Target, a bacterial ArsR family transcriptional regulator: MNQVTALDSKLDALADPTRRAIVELLVQQPHRASDLADATGVTRSRMSKHLRILLDAGIARDERPAHDARSRVFHLQPDAMNDMRRWLEQLQQQWDAQLQSFKEHVERQAE

Starting binder, a nanobody, numbered sequentially along its chain: QVQLVESGGGLVQPGRSLRLSCAASGYSANFLIMAWYRQAPGKQRELVASIGFSGVTFYADSVKGRFTISRDNGKNTVYLQMNSLKPEDTAVYYCNVAGTDYWGQGTQVTVSS

Backbone model:
Amino acid sequence: MNQVTALDSKLDALADPTRRAIVELLVQQPHRASDLADATGVTRSRMSKHLRILLDAGIARDERPAHDARSRVFHLQPDAMNDMRRWLEQLQQQWDAQLQSFKEHVERQAE
Amino acid sequence: QVQLVESGGGLVQPGRSLRLSCAASGYSANFLIMAWYRQAPGKQRELVASIGFSGVTFYADSVKGRFTISRDNGKNTVYLQMNSLKPEDTAVYYCNVAGTDYWGQGTQVTVSS
């Protein structure tokens, strides 16, 4: 699987407003699926589907505490946003460079 | 550099209300995920409520139904409305930018007969 496919999966996962809200909650702290469902106002069944998408995209991970193996706790993956961040930064830098070049062209022609 | 200033604490009787404010300034005052924590004497600091840029909120079980976190998008200010206060809510309340070491100085809330 190439890097374009991995970026596509993350962009698809974050296109949904509920999944963006889930990510915001996980930035603050890890949560159980029940916490996330309550906070976002969706059913446990719908939350399970959202969480599967975030897991498959590599944005989230889960663990089961040793003392309570029936309880899944969801975390953000470390570095999950790095490829998206780099892509956006490169795009912005190229855009800024094109705008600066156009500006310099216009200023030279004013004299 | 971020500066966070809490206000609105005080001494109140059980069952009364207080509204805390956290004014954010500096760097980027439009931080996307903000939280209120509290710390009682001899206890660890605990998350009370958080609010994301989407408007999504989270509350600790001990405060659900009694506390409401909100933000004013135009004023870079986050609020905690605390209703039906109990002696157990007595603590220093801090506001925080999620995932950072940016904390306010805290505001004391004391709930006592």
């Amino acid at each position: 699987m190439n890097q374009v496919t991995a970026l596509d999966s993350k962009l698809d996962a974050l296109a949904d407003p509920t999944r963006r809200a889930i990510v915001e909650l996980l930035v603050q702290q890890p949560h159980r699926a029940s916490d996330l469902a309550d906070a976002t106002g969706v059913t446990r069944s719908r939350m399970s589907k959202h969480l599967r998408i975030l897991l498959d995209a590599g944005i989230a991970r889960d663990e089961r505490p040793a003392h309570d193996a029936r309880s899944r706790v969801f975390h953000l993956q470390p570095d999950a946003m790095n490829d998206m961040r780099r892509w956006l930064e490169q795009l912005q830098q190229q855009w800024d460079a094109q705008l600066q070049s156009f500006k310099e062209h216009v200023e030279r022609q004013a004299e | 550099q971020v500066q966070l200033v809490e206000s609105g604490g005080g001494l109140v009787q059980p069952g009364r209300s207080l509204r805390l404010s956290c004014a954010a300034s500096g760097y980027s005052a439009n931080f996307l995920i903000m939280a209120w924590y509290r710390q009682a004497p001899g206890k660890q600091r605990e998350l009370v409520a958080s609010i994301g840029f989407s408007g999504v909120t989270f509350y600790a079980d001990s405060v659900k139904g009694r506390f409401t976190i909100s933000r004013d998008n135009g004023k870079n200010t986050v609020y905690l409305q605390m209703n039906s206060l109990k002696p157990e809510d007595t603590a220093v309340y801090y506001c925080n930018v999620a995932g950072t070491d940016y904390w306010g100085q805290g505001t004391q809330v004391t709930v006592s007969s």

The site was a largely helical surface of the target. The binder's CDR2 lay across it, with Phe53 and Ser54 hydrogen-bonded to target Glu24, Val56 against Ala21 and Leu25, and Phe58 against His31 and Asp35. Binder Ile33, in CDR1, touched Glu24 and Val27. Target Gln28 hydrogen-bonded to framework Tyr37 and lay among binder Leu47, Ser50 and CDR3's Ala98.

All structures and outcomes here were computed, not measured.

## Design 1

Under T57S and A98F, predicted binding was impaired. Binder position 57 remained peripheral. Phe98 touched target Gln28 as alanine had, but Tyr37 lost its hydrogen bond and Leu47 its packing, suggesting that the ring disturbed its neighbours. The starting design remained the parent.

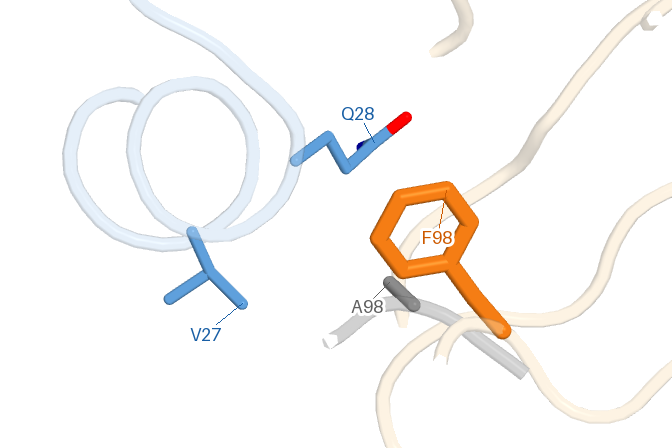
A98F beside target Val27 and Gln28, with the old side chain gray, the new orange and target residues blue. The close-ups each come from a single predicted structure, whose polar contacts are dashed; the text goes by what most predictions agree on, which may be fewer bonds.

## Design 2

The edits A35D, G52I and S54A brought a steep decline in predicted binding, with no reliable pose. Alanine lacked the hydroxyl that binder Ser54 had offered target Glu24, though the added charge at 35 or bulk at 52 might also have been responsible.

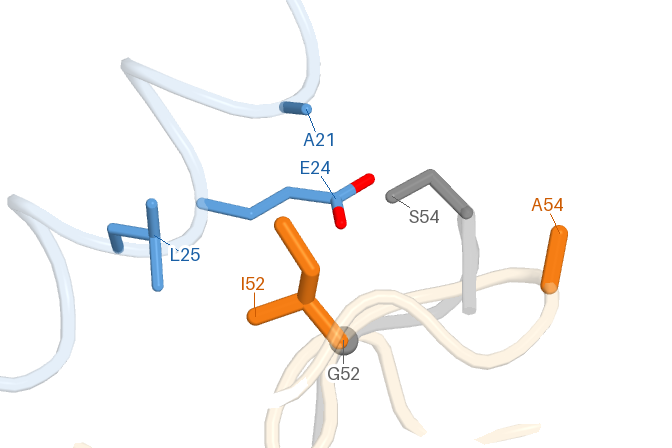
S54A and G52I on the parent's pose, near target Ala21, Glu24 and Leu25.

## Design 3

F53L with A98P was predicted to leave binding about unchanged, and the parent stood. Binder Leu53 kept the backbone hydrogen bond to target Glu24, which needed no aromatic ring. Pro98 still touched Gln28, although Tyr37's bond to it disappeared.

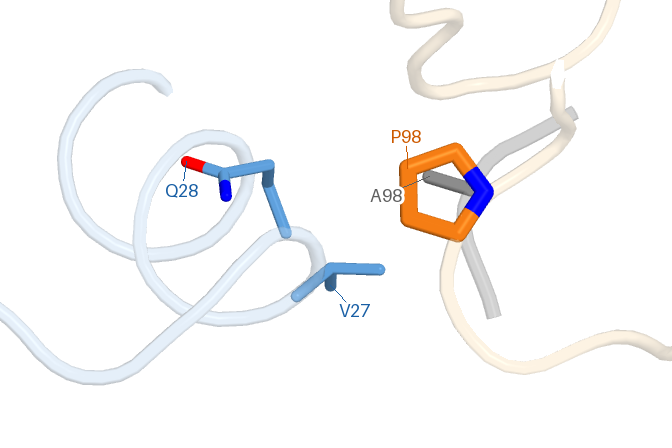
A98P beside target Val27 and Gln28.

## Design 4

For I33P, S50L and S54G, predicted binding was sharply down, and the complex could not be modelled confidently. Glycine removed the binder's Ser54 hydroxyl, proline constrained CDR1, and leucine may have crowded target Gln28.

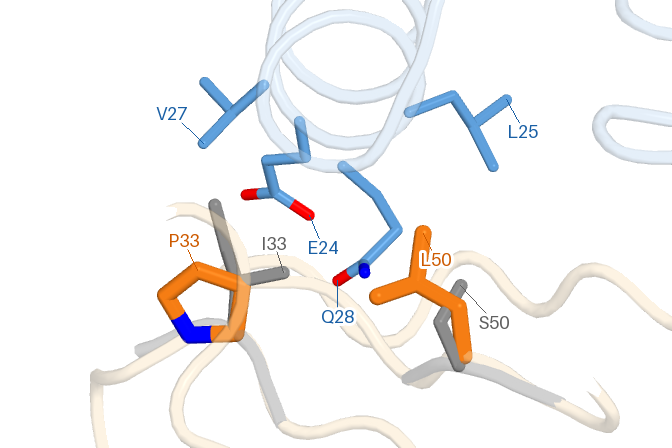
I33P and S50L on the parent's pose, near target Glu24, Val27 and Gln28.

## Design 5

I33Y, G52H and F58S gave a much worse predicted binder, without a dependable pose. Rings introduced near target Glu24 may not have fitted, while serine gave up the broad face that binder Phe58 had laid against His31 and Asp35.

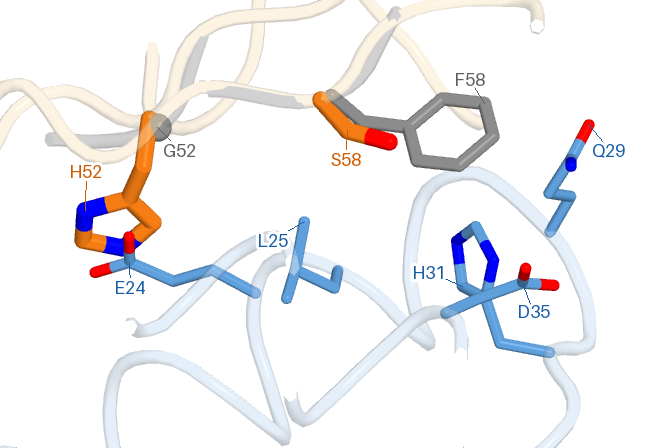
F58S and G52H on the parent's pose, near target Glu24, His31 and Asp35.

## Design 6

Under S50G, F53L and F58Q, modelled binding was impaired. Binder Gln58 hydrogen-bonded to target Gln28, Gln29 and His31, but Gly50 only grazed Gln28, and Tyr37 and Leu47 lost their hold on it. The new bonds, which must compete with water, apparently did not compensate.

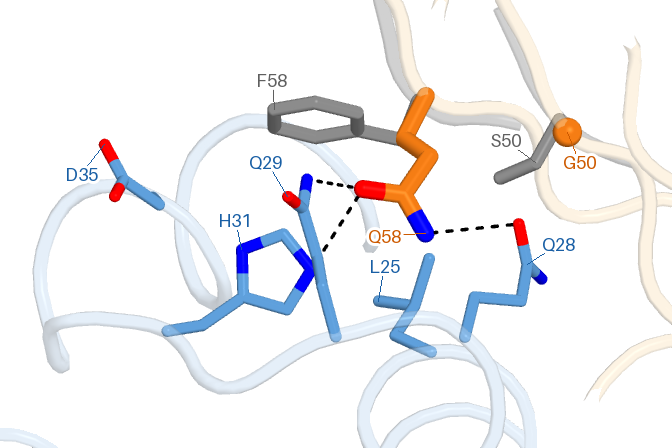
F58Q and S50G near target Gln28, Gln29 and His31.

## Design 7

The edits S28N and I33V produced essentially no change in predicted binding and were not kept. Binder position 28 made no lasting contact either way. Val33 reached target Glu24 and Val27 as isoleucine had, so the extra carbon seemed dispensable.

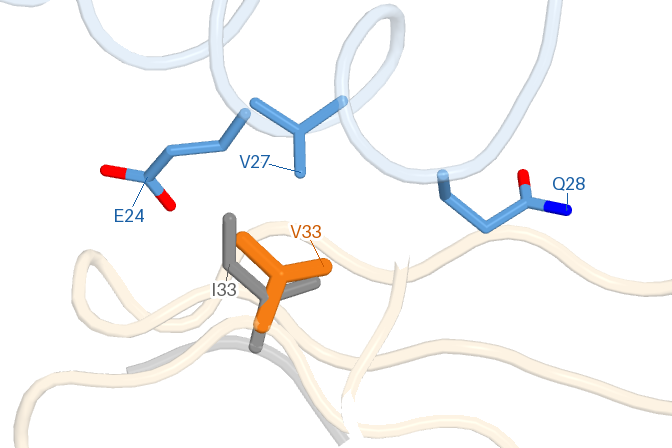
I33V beside target Glu24, Val27 and Gln28.

## Design 8

I33A, F53Y and A98P were predicted to strengthen binding, and this became the parent. Binder Ala33 touched target Val27 but no longer Glu24, Tyr53 kept the backbone bond to Glu24, and Pro98 stayed against Gln28. Tyr37's hydrogen bond and Leu47's contact with Gln29 were lost. The contacts did not explain the gain.

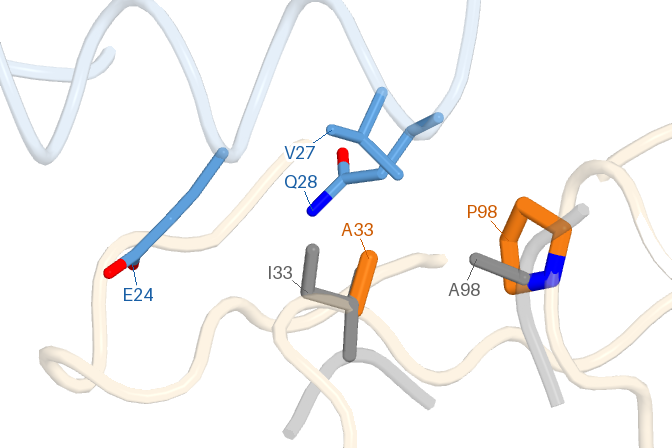
I33A and A98P near target Glu24, Val27 and Gln28.

## Design 9

For A33L, I51N and V56Y, predicted binding was far down. The binder adopted a different pose: Leu33 moved from target Val27 to Ala21 and Leu25, while Tyr56 reached Pro17 and Thr18 and hydrogen-bonded to the backbone of Thr40. Position 51 stayed out of contact. The larger side chains perhaps could not fit the original arrangement.

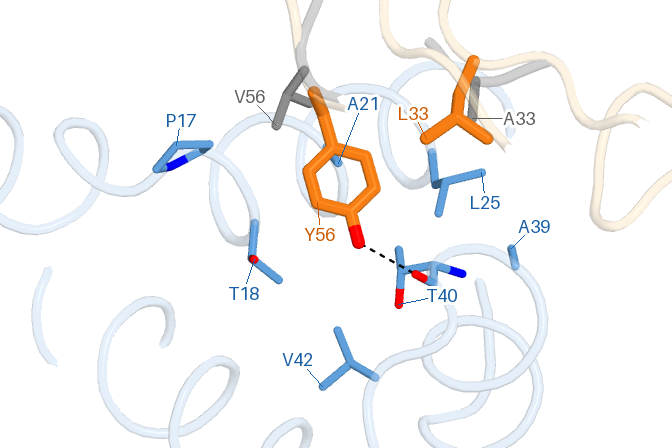
V56Y and A33L, with the parent laid onto the new pose, near target Pro17, Ala21, Leu25 and Thr40.

## Design 10

A33M and Y53F made a worse predicted binder. Binder Met33 spread across target Glu24, Val27 and Gln28, and Phe53 kept the backbone bond. More contact was no benefit, possibly because methionine crowded the polar side chains, although the loss of tyrosine's hydroxyl was not tested separately.

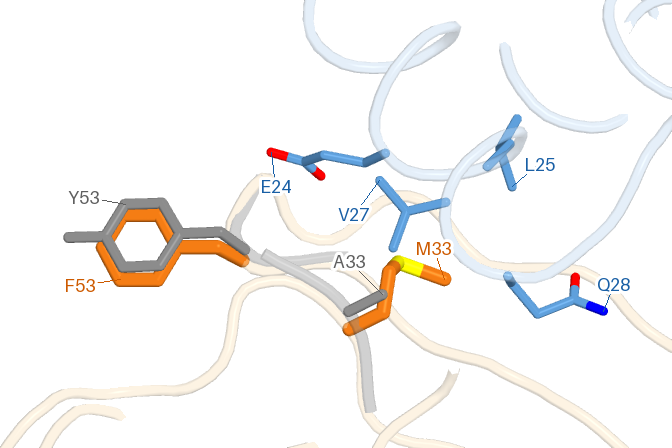
A33M and Y53F near target Glu24, Val27 and Gln28.

## Design 11

Under Y53K and S54Y, predicted binding was severely impaired, and no credible pose emerged. Lysine offered a charge complementary to target Glu24, but tyrosine probably held its hydroxyl too far out to replace that of binder Ser54.

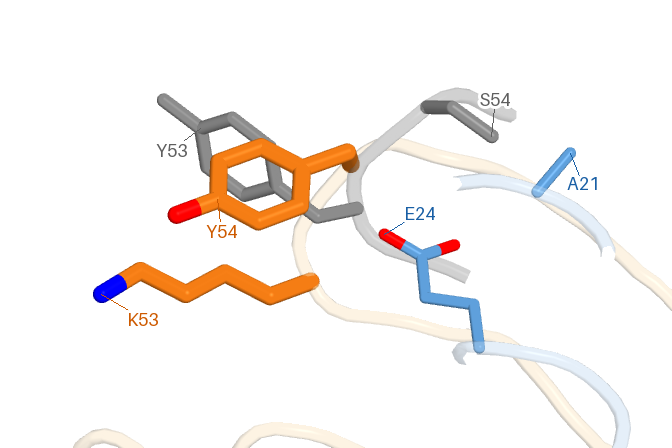
S54Y and Y53K near target Ala21 and Glu24.

## Design 12

The edits Y53L and P98A brought an improvement in predicted binding and were carried forward. Binder Leu53 kept the backbone bond to target Glu24. The restored Ala98 touched both Val27 and Gln28, though Ala33 left Val27. Binder Ala35 settled against Gln28, Tyr37 regained its hydrogen bond, and Leu47 returned to Gln29. Removing proline plausibly let the binder close around Gln28.

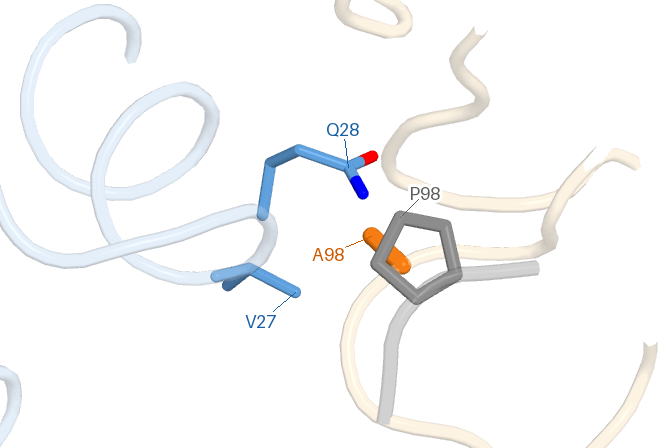
P98A beside target Val27 and Gln28.

## Design 13

S54E and V56L were predicted to weaken binding greatly, leaving the pose uncertain. Glutamate replaced the binder's hydrogen-bond donor with a charge likely to repel target Glu24. Leucine may also have been too long for valine's place against Ala21, Leu25 and Ala39.

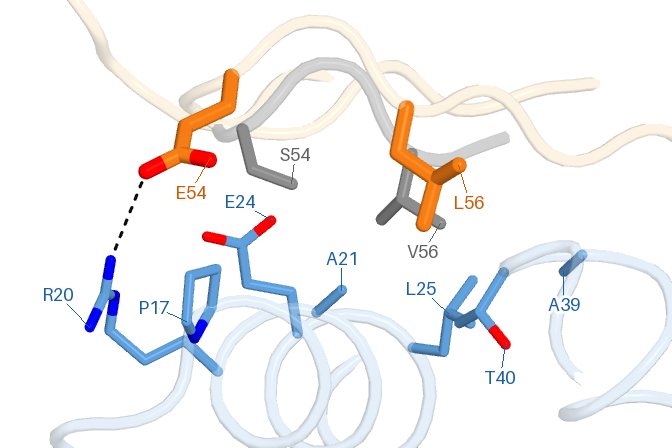
V56L and S54E near target Ala21, Glu24, Leu25 and Ala39.

## Design 14

For M34R, S50V and L53I, predicted binding was sharply down, with no trustworthy pose. Binder Met34 had scarcely touched the target and usually faces a nanobody's core, where arginine could disrupt the fold. Valine may have crowded target Gln28, and isoleucine added branching beside the backbone that bonded Glu24.

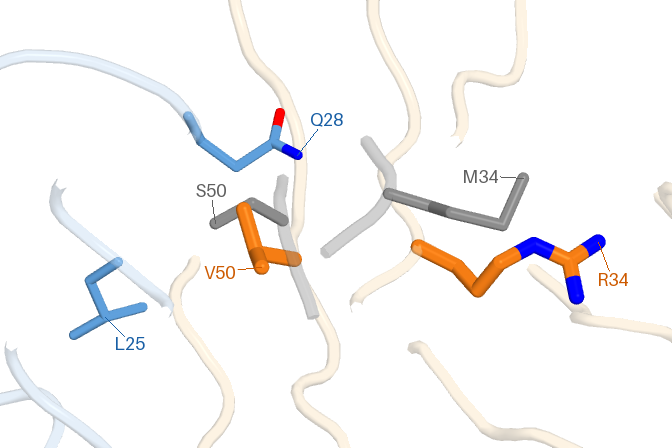
S50V and M34R near target Leu25 and Gln28.

## Design 15

A35Y and A98V gave a far worse predicted binder that could not be placed reliably. Both binder alanines had lain against target Gln28, so enlarging them together probably left it too little room.

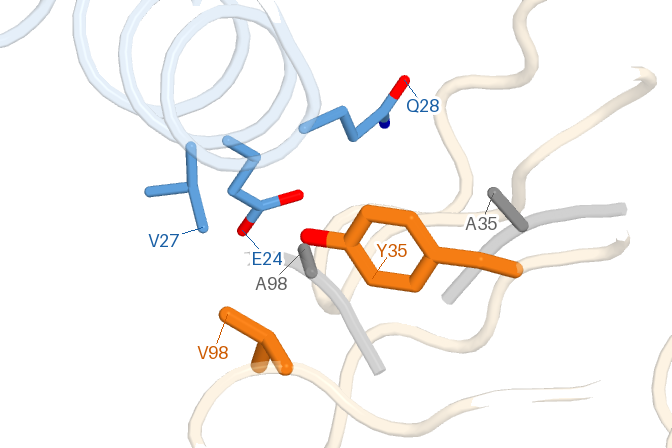
A35Y and A98V near target Glu24, Val27 and Gln28.

## Design 16

Under L32E, G52I and G55R, modelled binding was badly impaired and the pose unresolved. Binder Leu32 had rested on target Glu24 and Val27, an unfavourable setting for another acid. Replacing both glycines may also have distorted the CDR2 turn beside Glu24.

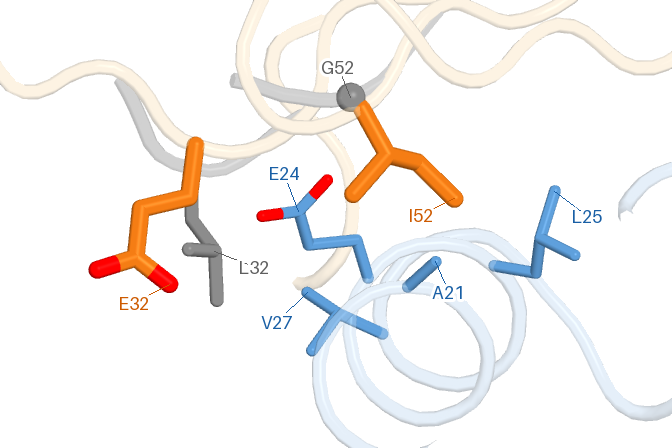
G52I and L32E on the parent's pose, near target Glu24 and Val27.

## Design 17

The edits F58L and G99L yielded an improvement in predicted binding and were kept. Binder Leu58 retained target His31 and Asp35 and added Leu25 and Ala39, the latter relinquished by Val56. Leu99 packed against Val27, which glycine had only brushed. Better nonpolar fit was a plausible cause, though neither edit was tested alone. In the framework, Tyr37 gained a hydrogen bond to target Gln29 and Lys64 a salt bridge to Asp38, while Asp61 came close to the like-charged Asp35.

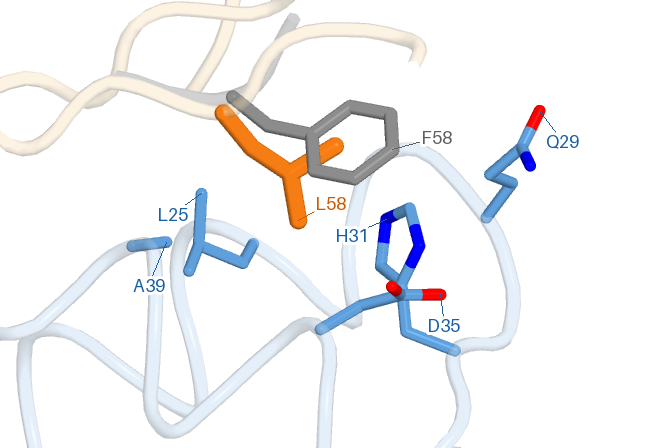
F58L among target Leu25, His31, Asp35 and Ala39.

## What the target wants

The best design was design 17, carrying I33A, F53L, F58L and G99L relative to the start. It was predicted to bind far better, with a confidently modelled interface.

Final sequence: QVQLVESGGGLVQPGRSLRLSCAASGYSANFLAMAWYRQAPGKQRELVASIGLSGVTLYADSVKGRFTISRDNGKNTVYLQMNSLKPEDTAVYYCNVALTDYWGQGTQVTVSS

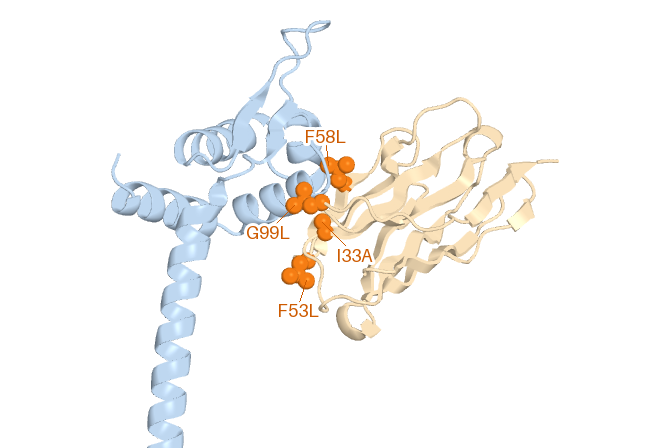
The final complex, target pale blue and binder pale orange, with side chains that differ from the start as orange spheres.

The predictions favoured a binder that made room for the target's polar side chains and covered the nonpolar surface nearby. Target Glu24 was held by the backbone of binder positions 53 and 54 and the Ser54 hydroxyl, while the side chain at 53 could vary. Target Gln28 was best surrounded by small binder residues, Ala35, Ser50 and Ala98, with hydrogen bonds from Tyr37 and Asn96.

Around these, the models favoured aliphatic side chains: binder Val56 and Leu58 over target Ala21, Leu25 and Ala39, Leu32 and Leu99 against Val27, and only alanine at 33. Binder Lys64 supplied a peripheral charge partner for target Asp38.

The predictions argued against replacing binder Ser54 or Gly52, enlarging positions 35, 50 or 56, placing long side chains at 33 or a large ring at 98, and bringing acids near target Glu24. Each of these changes came with other edits, so the individual penalties remained inferences.